The starting design was a nanobody directed at HicA, the toxin of a toxin-antitoxin system from Acidobacteriaceae. All structures and binding effects described here were predicted by computation, not measured.

Target sequence: MKVPRSVNGIDFANHLIRRWHFVELRQTGSHIIVRTETPSRRTLSIPAHKPLRSGTFQDLLDDVAHHKGLSREDVLRDL

Starting nanobody: QVQLQESGGGLVQTGGSLRLSCKASGRTSSINTTAWSRQAPGKQREFVASIFWSDGFTYYSGSVKGRFTVSRDNAKETVYLQMNDLKPEDSAVYYCAAIVLEPSGLLLKEIAYWGRGTQVTVSS

Residues are numbered sequentially along each chain, not by an antibody scheme. In the nanobody's CDR1, Asn32 hydrogen-bonded to the backbone of target Arg18, while framework Phe47 rested on target His21 and Thr38. In CDR2, Ser50 hydrogen-bonded to target His21, Phe52 lay against target Arg18 and Arg19, and Asp55 formed a salt bridge with target Arg19. Binder Phe57 and Tyr59 both touched target Trp20, with the former also reaching target Arg77 and the latter hydrogen-bonding to the backbone of target Lys68.

CDR3 bound largely through leucines: Leu101 on target Arg18, Leu106 on target Ile10, Leu107 on target Glu24 and Ile32, and Leu108 on target Asn14. The loop's backbone also hydrogen-bonded to that asparagine, and its Glu110 leaned on target Val23. This design was the first baseline, the running best against which each nanobody mutant was compared.

The mutation p.Leu101Arg was predicted to weaken binding greatly. Leucine had rested against target Arg18, whereas the mutant could not be placed reliably. Repulsion between neighboring positive charges was a plausible cause.

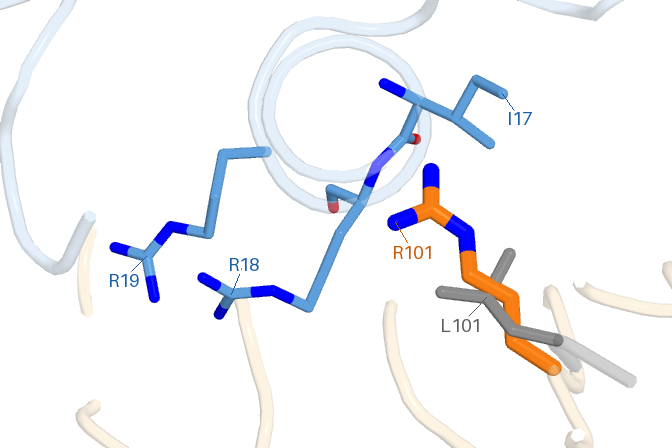
The p.Leu101Arg mutant laid onto the baseline pose near target Ile17, Arg18 and Arg19, with the old side chain gray, the new one orange and target residues blue. In every panel, a dashed line is a polar contact in that particular model; only those that persist from model to model count as bonds in the text.

The pair p.Thr33Val + p.Ser50Val was computed to be highly unfavorable. Binder Thr33 had only grazed target Arg18 and His21, but Ser50 had hydrogen-bonded to that histidine, which a valine side chain cannot do. The missing serine hydroxyl may have mattered, although no dependable pose emerged and neither mutation was tested alone.

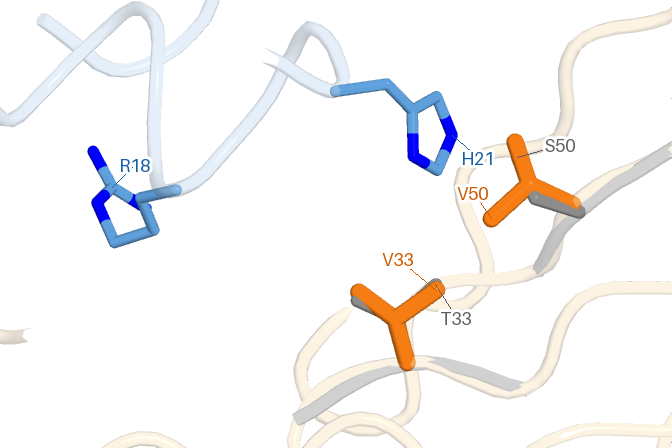
The p.Thr33Val + p.Ser50Val mutant laid onto the baseline pose, with target Arg18 and His21.

In CDR2, p.Asp55Ser underperformed in silico. Serine removed a negative charge near target Asp78, but gave up the salt bridge to target Arg19 and found no lasting partner. Nearby contacts shifted too, with binder Tyr59 losing its hydrogen bond. The salt bridge seemed worth more than relief from the like charge.

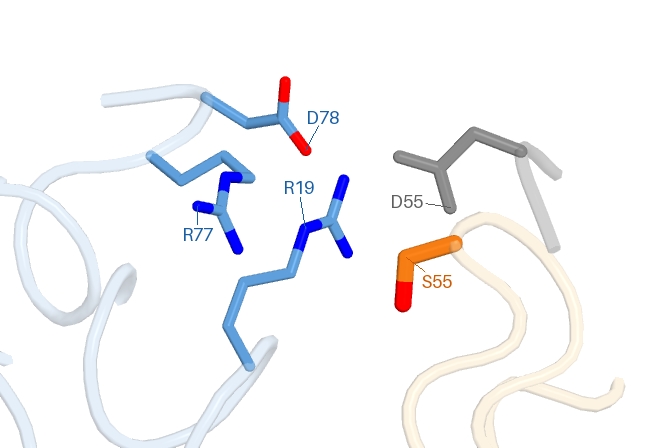
The p.Asp55Ser site with target Arg19, Arg77 and Asp78.

In CDR1, p.Thr33His was predicted to strengthen binding. Histidine packed against target His21, which threonine had scarcely reached, and binder Asp55 gained a salt bridge to target Arg77. These gains apparently outweighed the loss of some packing by binder Phe47 and Phe52 and of the Tyr59 hydrogen bond. The mutant became the baseline.

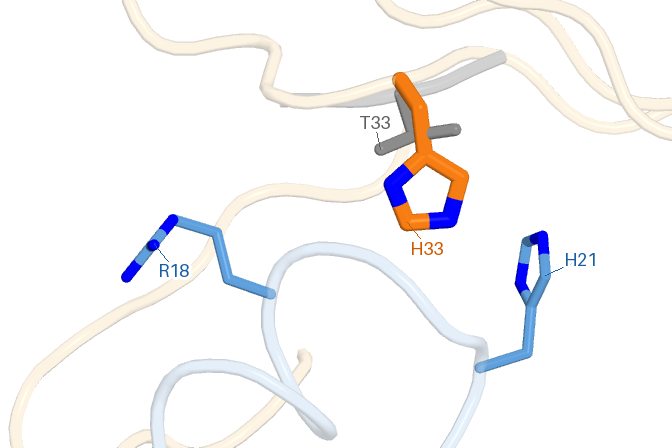
The p.Thr33His site with target Arg18 and His21.

The pair p.Phe52Ile + p.Glu110Gln outperformed that baseline in silico. Isoleucine kept the contact with target Arg19. Glutamine stayed on target Val23 and added a hydrogen bond to the backbone of target Ile17, consistent with an amide donating hydrogen bonds where a carboxylate cannot. Binder Tyr59 also regained its bond to target Lys68 and reached target Leu70. Both mutations were carried forward, their separate contributions unknown.

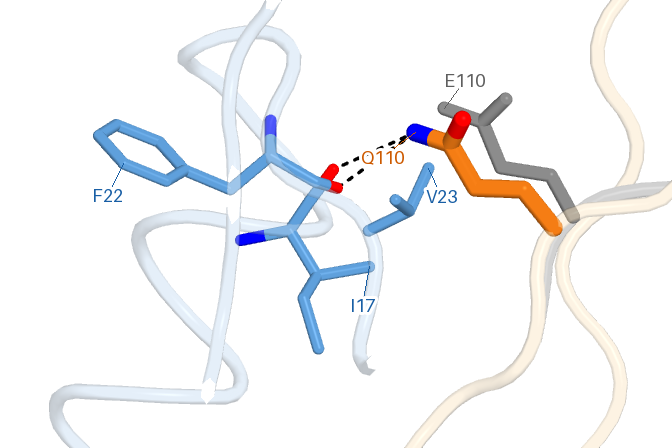
The p.Glu110Gln site with target Ile17, Phe22 and Val23.

The mutation p.Asp55Leu was predicted to be very harmful. Leucine still touched target Arg19 but could not replace the salt bridges to that residue and target Arg77, and binder Phe57 and Tyr59 lost contacts as well. Together with the serine result, this suggested that the position needed negative charge.

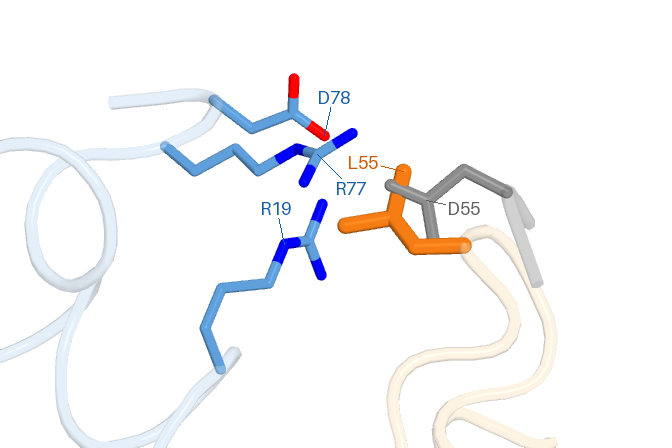
The p.Asp55Leu site with target Arg19, Arg77 and Asp78.

In CDR3, p.Leu107Met was predicted to be harmless, with no clear gain. Methionine preserved leucine's packing on target Glu24 and Ile32 and extended to target Asn14. Another flexible, nonpolar side chain seemed to serve equally well, and the baseline kept leucine.

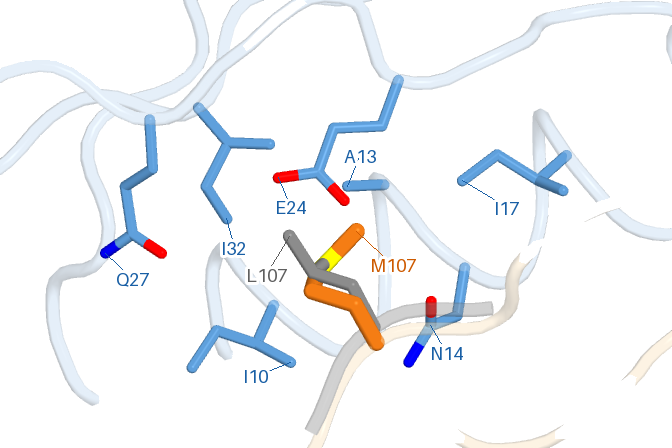
The p.Leu107Met site with target residues including Asn14, Glu24 and Ile32.

The mutation p.Lys109Arg was computed to be about neutral. Neither side chain held a steady contact with the target, and the charge was unchanged, which probably explained the indifference. Lysine stayed.

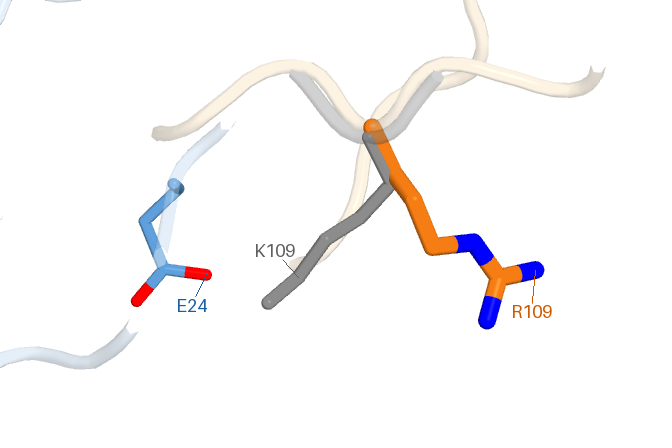
The p.Lys109Arg site with target Glu24.

With p.Leu101Phe, predicted binding was essentially unchanged. The ring kept the packing on target Arg18 and added target Ile17, but binder Asn32 and Gln110 lost hydrogen bonds, and the glutamine left target Val23. Gains and losses may have cancelled, and the mutation was not kept.

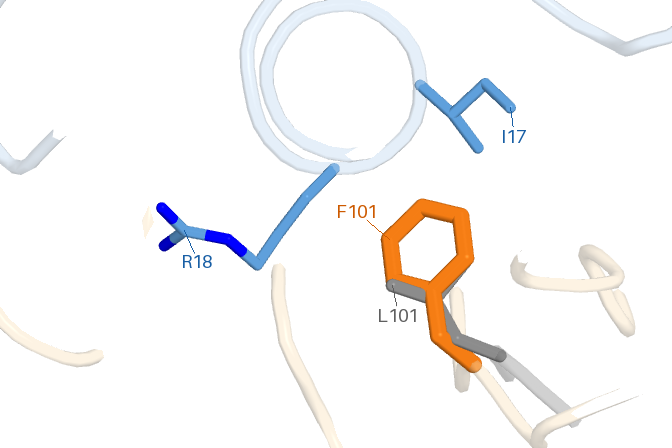
The p.Leu101Phe site with target Ile17 and Arg18.

The mutation p.Tyr59Ser was predicted to diminish binding. Tyrosine had spanned target Trp20 and Leu70 while hydrogen-bonding to the backbone of target Lys68. Serine merely brushed target His21, and binder Phe57 and Gln110 also lost contacts. A hydroxyl was apparently of little use without the ring's reach and surface.

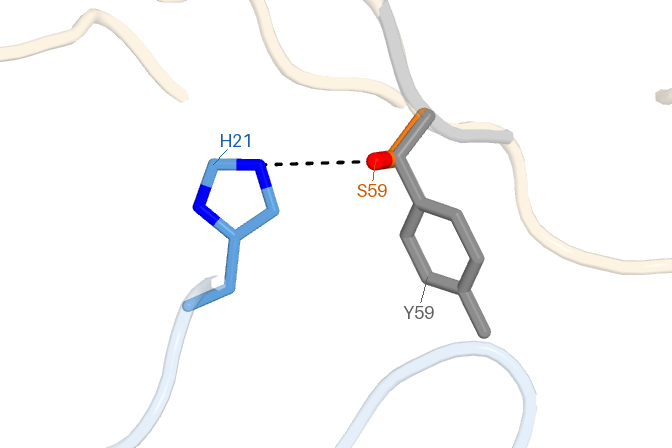
The p.Tyr59Ser site with target His21, the baseline binder laid onto the mutant's pose.

In CDR1, p.Asn32Asp was computed to be strongly unfavorable. The hydrogen bond to the backbone of target Arg18 gave way to a glancing contact, perhaps because aspartate lacks the amide donor. Since p.Leu101Phe had lost the same bond without a net penalty, the new charge may have carried its own cost, even beside an arginine.

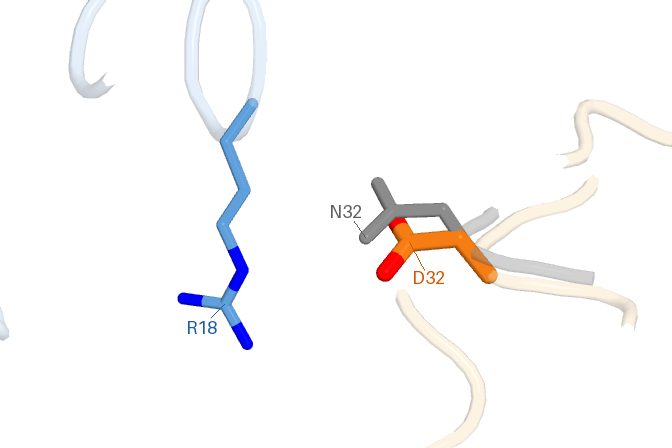
The p.Asn32Asp site with target Arg18.

The mutation p.His33Ile was predicted to boost binding. Isoleucine lay against target His21 as histidine had, while binder Phe57 gained contact with target Asp74. A branched, nonpolar side chain may have fitted better, though such similar contacts did not fully explain the gain. This mutant became the baseline.

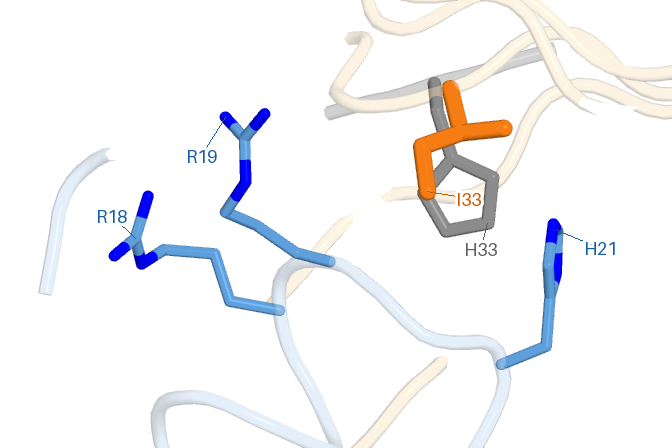
The p.His33Ile site with target Arg18, Arg19 and His21.

The pair p.Tyr59Ser + p.Leu108Val underperformed by a wide margin in silico. Serine again surrendered tyrosine's packing and hydrogen bond. Valine maintained leucine's interactions with target Asn14 and also touched target Arg18, while binder Asn32, Ile33 and Phe57 lost contacts. The drop exceeded that for p.Tyr59Ser alone, but the baseline had changed, so the difference could not be assigned to valine.

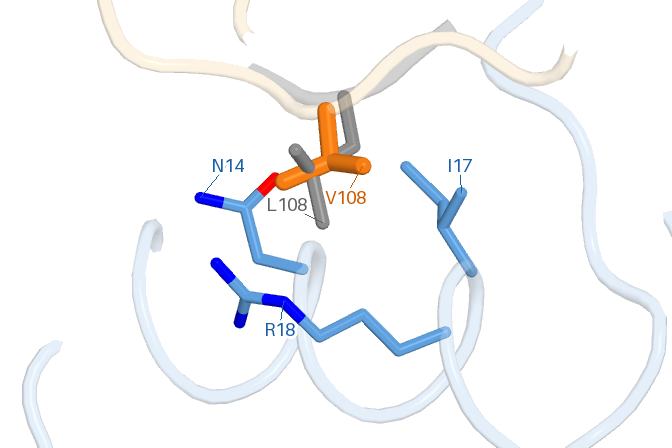
The p.Leu108Val site with target Asn14, Ile17 and Arg18.

In CDR3, p.Gln110Pro was predicted to be helpful. Glutamine had by then been hydrogen-bonding to the backbone of target Ile17 and Phe22. Proline gave up those bonds, stayed on target Val23 and packed against target Ile17. Nonpolar contact and a stiffer loop may have more than repaid the loss. Proline joined the baseline.

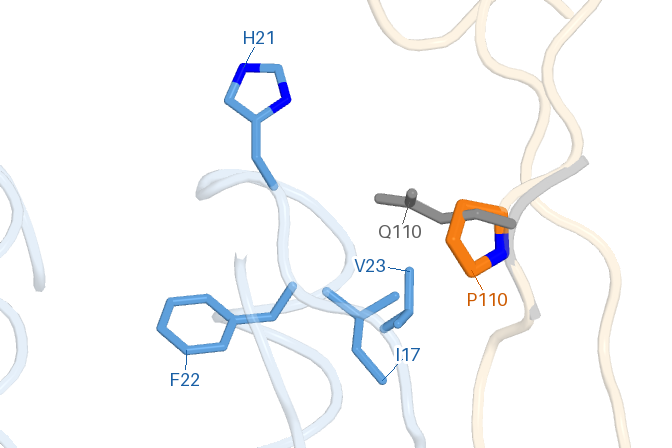
The p.Gln110Pro site with target Ile17, His21, Phe22 and Val23.

The mutation p.Leu107Asp was predicted to diminish binding sharply. Leucine had sat against target Glu24 and Ile32, and the mutant yielded no trustworthy binding arrangement. A carboxylate would probably be repelled by the glutamate and poorly solvated beside the isoleucine.

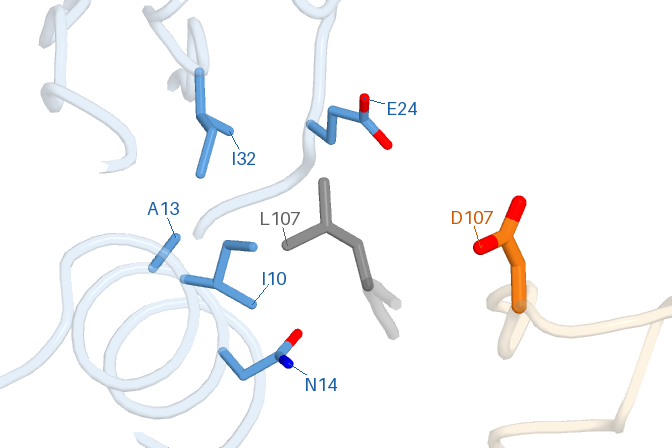
The p.Leu107Asp mutant laid onto the baseline pose, with target residues including Glu24 and Ile32.

The pair p.Ile99Arg + p.Leu107Phe was computed to be unfavorable. Where isoleucine had hardly met target His21, arginine hydrogen-bonded to the backbone of target Ile17 and Phe22. Phenylalanine retained leucine's partners and added target Ile10. These richer contacts did not explain the decline. Burying a charge or crowding in a ring could have been costly, but neither mutation was isolated, and neither was kept.

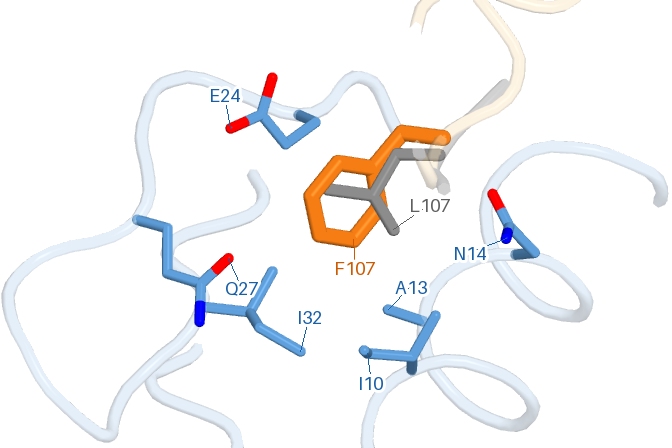
The p.Leu107Phe site with target residues including Ile10, Glu24 and Ile32.

The best design overall carried p.Thr33Ile + p.Phe52Ile + p.Glu110Pro relative to the start. It far outperformed the starting nanobody in silico, and its interface was predicted with confidence.

Final nanobody: QVQLQESGGGLVQTGGSLRLSCKASGRTSSINITAWSRQAPGKQREFVASIIWSDGFTYYSGSVKGRFTVSRDNAKETVYLQMNDLKPEDSAVYYCAAIVLEPSGLLLKPIAYWGRGTQVTVSS

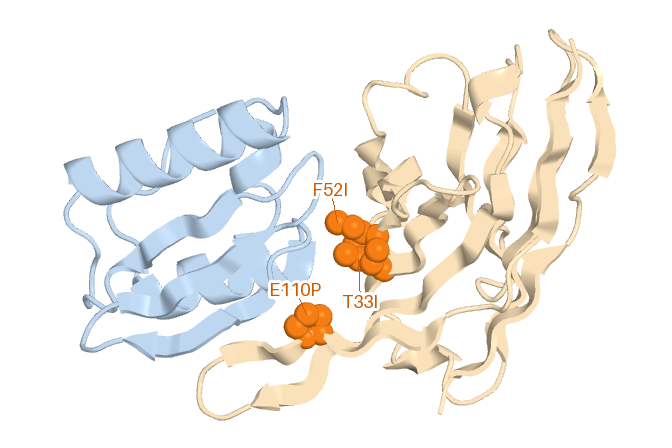
The whole final complex, with the target pale blue, the binder pale orange and side chains that differ from the start as orange spheres.

Against this target, the predictions favored nonpolar packing around a few specific polar anchors. The preferred packing residues included binder Ile33 against target His21 and Pro110 against target Ile17 and Val23. Binder Ile52 sat on target Arg19, though its own benefit was never isolated. Leucine or phenylalanine suited binder position 101, and leucine or methionine suited position 107, between the backbone hydrogen bonds that Leu106 and Leu108 made to target Asn14.

The favored anchors on the binder were a neutral amide at 32 for the backbone of target Arg18, a negative charge at 55 for target Arg19 and Arg77, and a tyrosine at 59 for target Lys68 and Leu70, alongside binder Phe57 on target Trp20. A small hydroxyl at binder position 50, facing target His21, probably belonged among them. The predictions argued against removing these anchors, placing a positive charge at binder position 101, or placing a negative one at 32 or 107.